# Editing a minibinder against a Tumebacillus histidine kinase

A tryptophan, with its broad indole ring, marks one end of a helical site on the target, a histidine kinase from Tumebacillus or possibly one domain of it. The binder has 65 residues and meets the site with two helices. Every structure and binding outcome described here is computed rather than measured.

Target sequence: MNSRFEFQFDERLGIQIPVQHHDWDEYTREEQEDVIHRWEAIRSRIPDRIKALEEIIEDRQLKISVEEDWDVVIALYEDVFTIASVINDLNNWMRLEPSTTYVEGHGLAEEHTSREKD

Starting binder: SGEEAAEAAKEARLRELKVEADYLLRRLDELWKAISSSEGLHREYEETLRAFNEVVQEMRRVNAQ

The two are predicted to dock like this:
């Protein structure tokens, strides 16, 4: 149990997610900077993953357009909802700046610039 | 007959829900393409996503009748 800040792979999202074990202020500046740099590297891959998920949604919509069985149509819609929810969650994680809110557990670095008033 | 009327009503309701589901998916796509420019659009995207799921779950309930 030696990790002060760690990244855990989330299979649903397909990316590593930061796990904050202490209040942000308890980390050293060097640790904070390391977390920020690692997170920015992960964030840079999110757009491509979202694009891949969007392509799957398009495939499902095409299948819906020609399907006559309501059980299949509904299952395809449910699949689209699931995928769209992943895309939304990825976008929410991508929008977290290194200077965002100090939230225990899954919080990221303190908000860098845009948190002052929104 | 009453059975034929009930099945026709069920089919009509499912078609109505499908029209709404397809509209919400189109709306989601439009909002997603615009979202980078507005925080208000992102909130609307999330609201639309919830509405889409509600329609799909209603389709599930109607279909199971």
């Amino acid at each position: 149990m030696n990790s002060r800040f760690e990244f855990q792979f989330d299979e649903r999202l397909g990316i590593q997610i930061p796990v904050q074990h202490h209040d942000w202020d308890e980390y050293t500046r060097e640790e904070q900077e390391d977390v920020i740099h690692r997170w920015e590297a992960i964030r840079s891959r999110i757009p491509d993953r979202i694009k891949a998920l969007e392509e799957i949604i398009e495939d499902r919509q095409l299948k819906i357009s020609v399907e006559e069985d309501w059980d299949v149509v509904i299952a395809l819609y449910e699949d689209v909802f699931t995928i769209a929810s992943v895309i939304n969650d990825l976008n929410n994680w991508m929008r977290l700046e290194p200077s965002t809110t100090y939230v225990e557990g899954h919080g990221l670095a303190e908000e860098h610039t845009s948190r002052e008033k929104d | 007959s009453g059975e034929e009327a009930a099945e026709a009503a069920k089919e009509a309701r499912l078609r109505e829900l499908k029209v709404e589901a397809d509209y919400l998916l189109r709306r989601l796509d439009e909002l997603w393409k615009a979202i980078s420019s507005s925080e208000g659009l992102h909130r609307e995207y999330e609201e639309t996503l919830r509405a889409f799921n509600e329609v799909v779950q209603e389709m599930r309930r109607v279909n199971a009748q």

That tryptophan, W70, lies beside an acidic patch formed by the target's D71 and E78. The site continues through a hydrophobic middle of Y77, V80, F81 and A84 to a polar end of N88, N91, N92 and R95. Each candidate is made from the running best, initially the starting binder, and compared with it. Edited positions always belong to the binder.

## E11->Q

E11, in the first helix, rests against the target's W70 and hydrogen-bonds to it. Applied to this binder, E11->Q is predicted to be neutral for binding, and it is not kept. Glutamine retains the hydrogen bond, though not the packing, which suggests that the charge is dispensable.

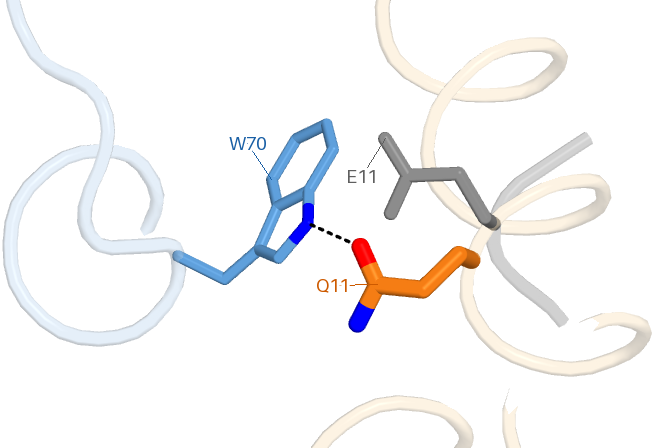
E11->Q beside target W70, with the old side chain in gray, the new one in orange and the target in blue. Throughout, dashed lines are the polar contacts of just the one model drawn; the discussion ignores those that don't recur across predictions.

## H42->L

H42, in the second helix, hydrogen-bonds to the target's N88, N92 and R95 and leans on R95. The predicted effect of H42->L is a probable impairment, so histidine stays. Leucine still touches R95 but cannot form side-chain hydrogen bonds, a likely drawback among polar partners. The binder's D29 also comes close to the like-charged E54 of the target.

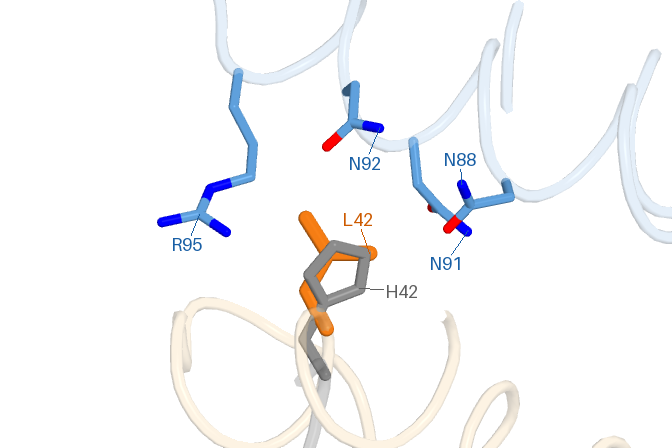
H42->L with target N88, N91, N92 and R95.

## E39->Y/R60->L

E39, in the loop, forms a salt bridge with the target's R95. R60, in the second helix, forms salt bridges with the target's D71 and E78 and lies against I74. Should the binder carry both edits, its affinity is expected to fall, and the pair is dropped.

Y39 rests on R95 and L60 on I74, but the salt bridges disappear, as does the hydrogen bond from binder Q57 to E78. Losing charge pairing at both ends of the site may be the cost, though neither edit can be blamed individually.

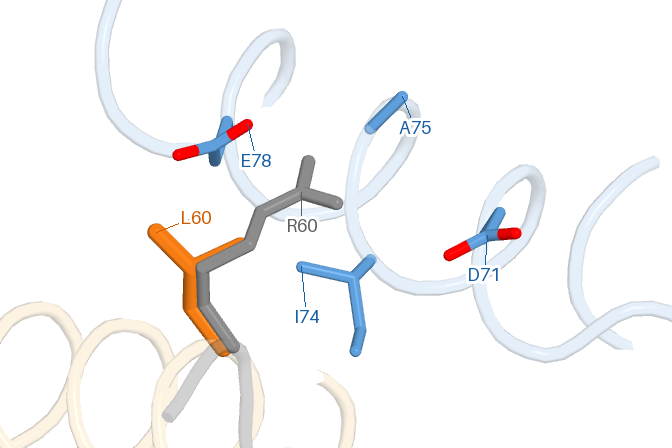
R60->L with target D71, I74, A75 and E78.

## N53->Q

N53, midway along the second helix, sits against the target's F81. Lengthening it with N53->Q is predicted to be neutral, and the running best stands. Glutamine keeps the F81 contact, so either amide appears to fit beside the ring. Binder Q57 loses its hydrogen bond to E78 without evident penalty.

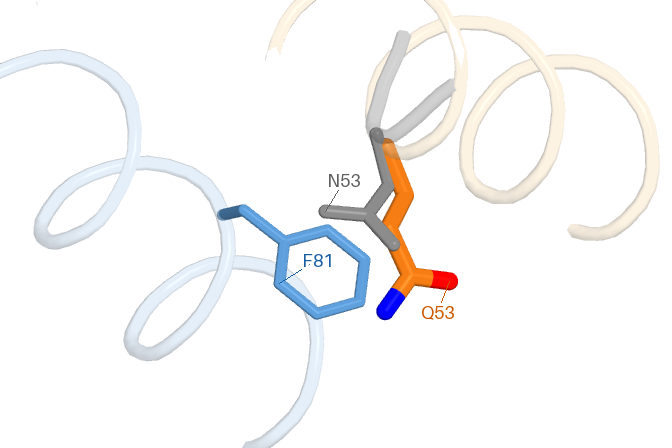
N53->Q beside target F81.

## E11->Y/L49->A

E11 packs and hydrogen-bonds with the target's W70, while L49, in the second helix, covers F81 and A84. The computed verdict on this pair is a probable impairment, and it is set aside.

Y11 lies against W70 without a hydrogen bond, and binder R15 loses its contact with that ring. A49 only grazes F81, although binder Y45 gains a hydrogen bond to the backbone of A84. Poorer hydrophobic coverage is a plausible cause, but the changes around W70 could matter as much.

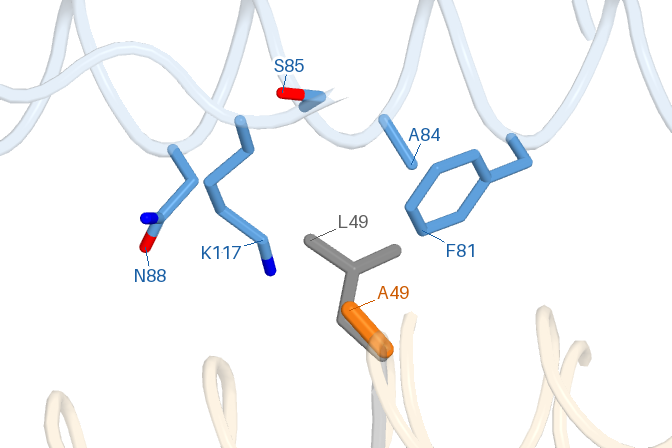
L49->A with target F81, A84, S85, N88 and K117.

## H42->L/Q57->K

H42 bonds with the target's N88, N92 and R95, and Q57, in the second helix, hydrogen-bonds to E78. With both edits, the binder's affinity is expected to fall, so neither is adopted.

L42 now rests against N91, and K57 finds no lasting partner despite the acidic patch nearby. The binder also loses the E39 salt bridge to R95 and the E46 hydrogen bond to N88, while its D29 again approaches E54. Since H42->L is unfavorable alone, it may account for the result.

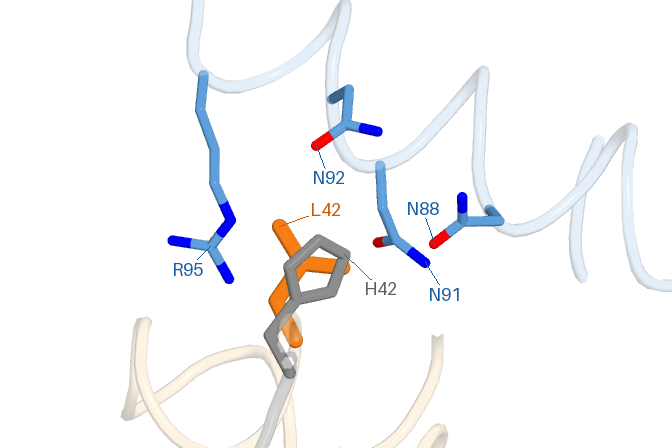
H42->L with target N88, N91, N92 and R95.

## H42->N/L49->W

H42 engages the target's polar end, and L49 covers F81 and A84. Applied together, H42->N and L49->W are predicted to be neutral, leaving the running best unchanged.

N42 only brushes N88 and R95, whereas W49 spreads across V80, F81 and A84. The binder loses contacts from L25 to Q61, W32 to I50 and E39 to R95. The larger ring may offset these losses, or asparagine may suit polar surroundings better than leucine does. Either way, the histidine's hydrogen bonds are not indispensable in every context.

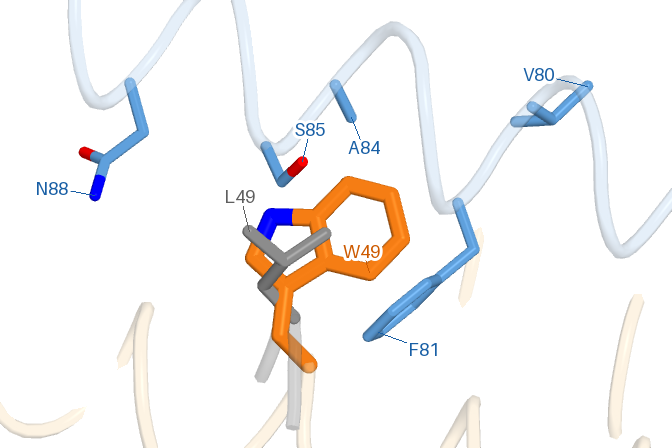
L49->W with target V80, F81, A84, S85 and N88.

## Y45->F/V56->I

In the second helix, Y45 lies against the target's N88, and V56 against Y77 and E78. The modelled outcome of the pair is a probable wash, and it is not retained. Both new side chains keep their predecessors' partners, as might be expected of conservative edits. Binder L49 gains contact with S85, while hydrogen bonds from H42 to N88 and Q57 to E78 lapse.

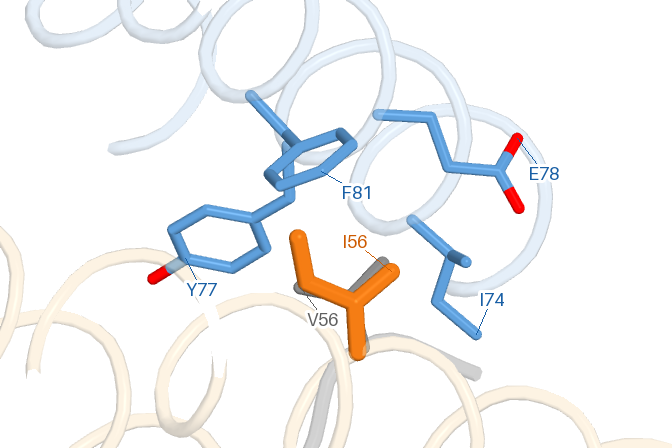
V56->I with target I74, Y77, E78 and F81.

## L25->A/S38->E

L25, in the first helix, touches the target's Q61, Y77 and V80. S38, in the loop, has no consistent target contact. Should the binder carry both edits, its affinity is expected to rise, and this candidate becomes the running best.

A25 only skims Q61, and E38 makes no lasting contact. Elsewhere, binder Y45 gains a hydrogen bond to the backbone of A84, and L49 reaches S85. A smaller residue at 25 may let the helices settle differently, or glutamate may influence the loop. Both new contacts also appear in candidates that do not improve, so they do not explain the gain by themselves.

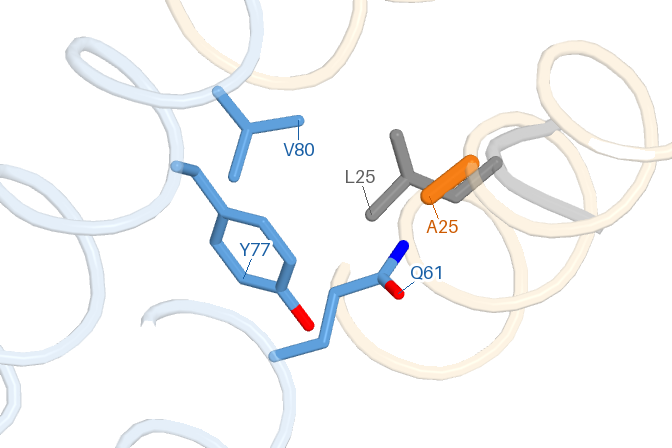
L25->A with target Q61, Y77 and V80.

## E46->R/F52->M

In the second helix of the new running best, E46 touches and hydrogen-bonds to the target's N88, while F52 lies across Y77, V80 and F81. Together, these edits are predicted to be strongly detrimental to binding, and both are discarded.

R46 scarcely reaches N88, M52 keeps Y77 and F81 but loses V80, and binder H42 loses its hydrogen bond to N92. Arginine places a long, positive side chain toward the end of the site that holds R95, and methionine replaces a rigid ring with a flexible chain. Either change, or their combination, could be responsible.

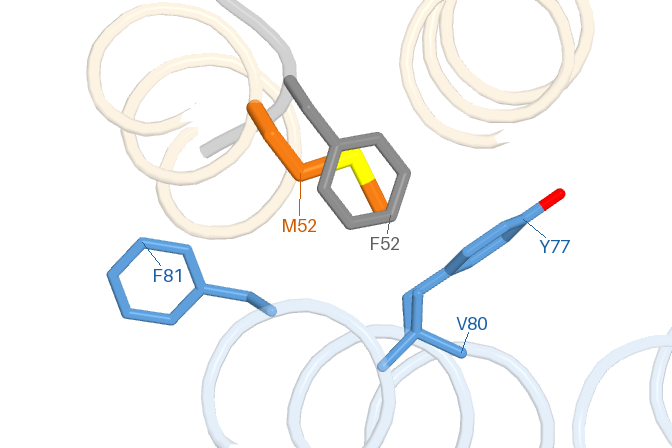
F52->M with target Y77, V80 and F81.

## E46->S/N53->Q

E46 bonds to the target's N88, and N53 adjoins F81. The prediction for this pair is a probable wash, so the running best stands. Serine preserves the hydrogen bond to N88, and glutamine again touches F81, suggesting that position 46 needs no negative charge. The bond from binder H42 to N92 is lost here too, so that loss alone is unlikely to explain the preceding candidate's large drop.

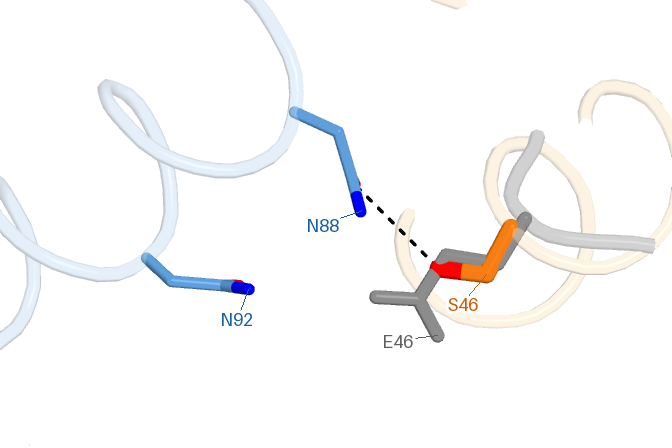
E46->S with target N88 and N92.

## F52->L

F52 spans the target's Y77, V80 and F81. If the binder carries F52->L, its affinity is expected to hold steady, and phenylalanine is retained. Leucine touches only F81, yet that smaller footprint appears sufficient. This casts some suspicion on arginine in E46->R/F52->M, although leucine cannot show how methionine would behave alone.

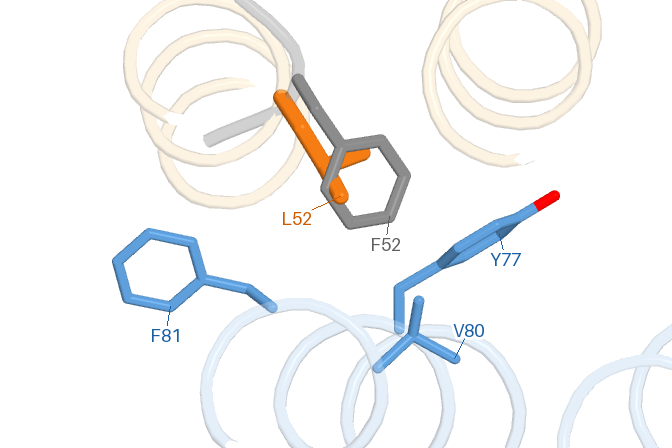
F52->L with target Y77, V80 and F81.

## R60->I

R60 pairs with the target's D71 and E78 and rests against I74. Applied to this binder, R60->I is predicted to be neutral and is not carried forward.

Isoleucine keeps the I74 contact but gives up the salt bridges, and binder V56 loses touch with E78. Salt bridges often contribute little net stability because their charges must shed water to pair, which may apply here. The earlier E39->Y/R60->L result therefore cannot simply be assigned to the loss of arginine.

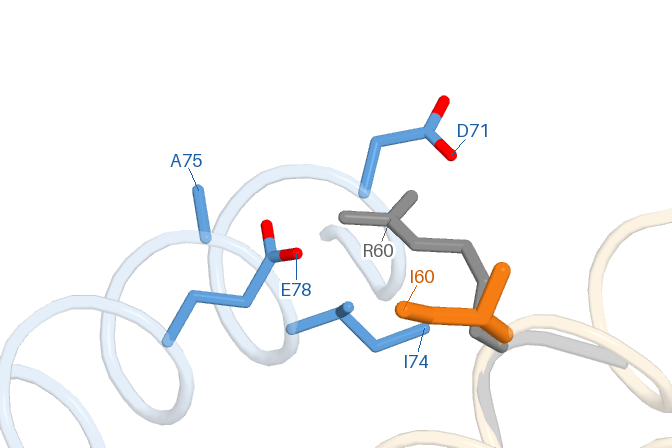
R60->I with target D71, I74, A75 and E78.

## Q57->M

In the running best, Q57 has only marginal contact with the target's E78. The computed effect of Q57->M is a probable wash, and glutamine stays. Methionine finds no stable partner, consistent with a peripheral position that has little to lose.

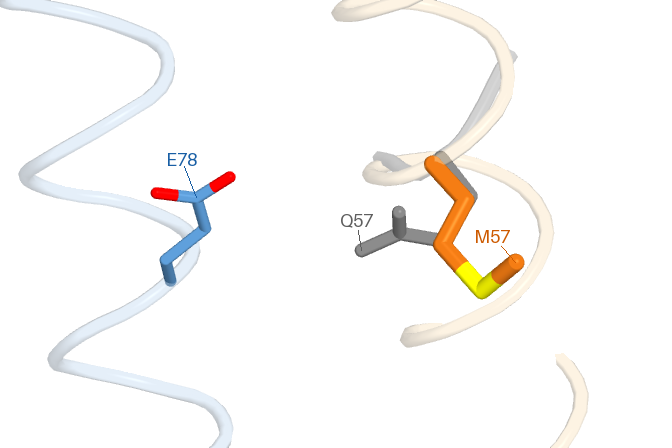
Q57->M near target E78.

## L41->A

L41, in the second helix next to H42, makes no sustained contact with the target. Should the binder carry L41->A, its affinity is expected to rise, and the edit joins the running best. Alanine makes no such contact either, so the contacts do not explain the gain. A small, helix-favoring residue may help the binder's own structure near the loop.

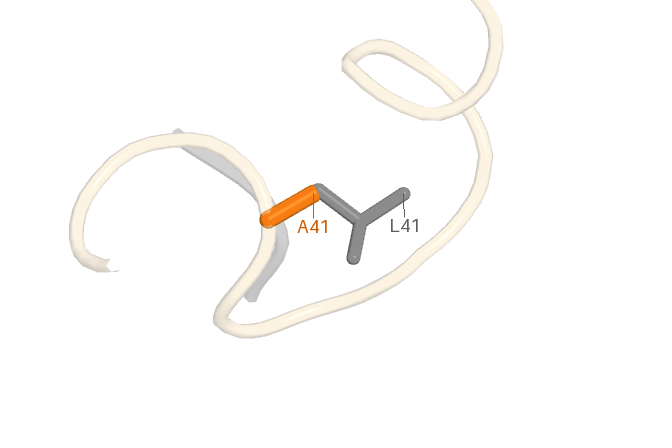
L41->A, with no target residue close enough to be drawn.

## E46->Q

E46 still touches and hydrogen-bonds to the target's N88. Applied to the updated binder, E46->Q is predicted to be neutral and is not adopted. Glutamine only brushes N88 and N92, suggesting that neither the charge nor the hydrogen bond at this position is essential.

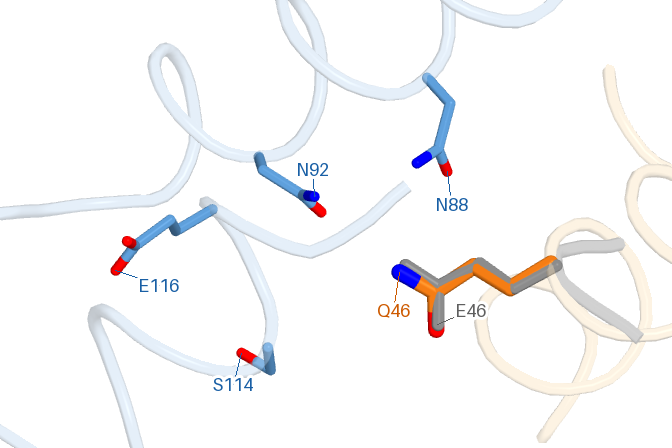
E46->Q with target N88, N92, S114 and E116.

## The final design

The overall best carries L25->A/S38->E/L41->A. It is predicted to bind far better than the starting binder, and its interface is modelled with confidence.

Final binder: SGEEAAEAAKEARLRELKVEADYLARRLDELWKAISSEEGAHREYEETLRAFNEVVQEMRRVNAQ

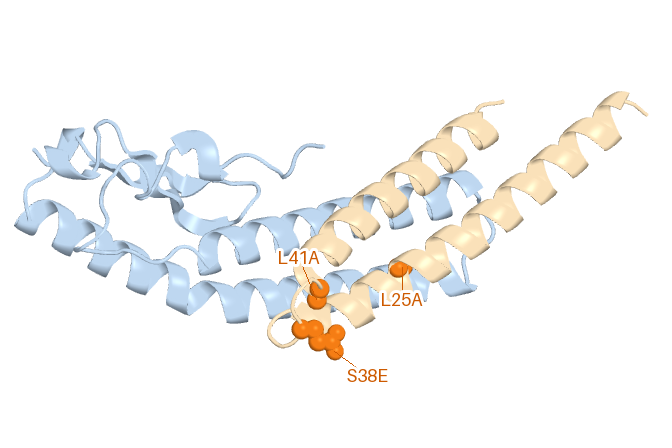
The final complex, with the target in pale blue, the binder in pale orange and side chains that differ from the start as orange spheres.

## What the predictions favor

In the final model, the binder's E11, L14, R15, K18 and M59 surround the target's W70, while A21, D22 and V56 meet Y77. Binder W32 lies against I50, I87 and N91 and hydrogen-bonds to E54, and N63 bonds to D71. Of these positions only 11 and 56 are varied, so the importance of the others is inferred from contacts alone.

Over the target's hydrophobic middle, the predictions favor substantial nonpolar side chains: leucine or possibly tryptophan at binder position 49, and phenylalanine or leucine at 52. At the polar end they favor histidine over leucine at 42, with an aromatic ring at 45 and glutamate, glutamine or serine at 46. Glutamate or glutamine serves at 11, either amide at 53, and arginine or isoleucine at 60, so these positions seem to need no charge.

The edits to avoid are H42->L and the pairs E39->Y/R60->L, E11->Y/L49->A and especially E46->R/F52->M. The predicted gains come from alanine at 41 and from alanine at 25 together with glutamate at 38. None of these makes substantial contact with the target, so positions around the interface deserve attention alongside those within it.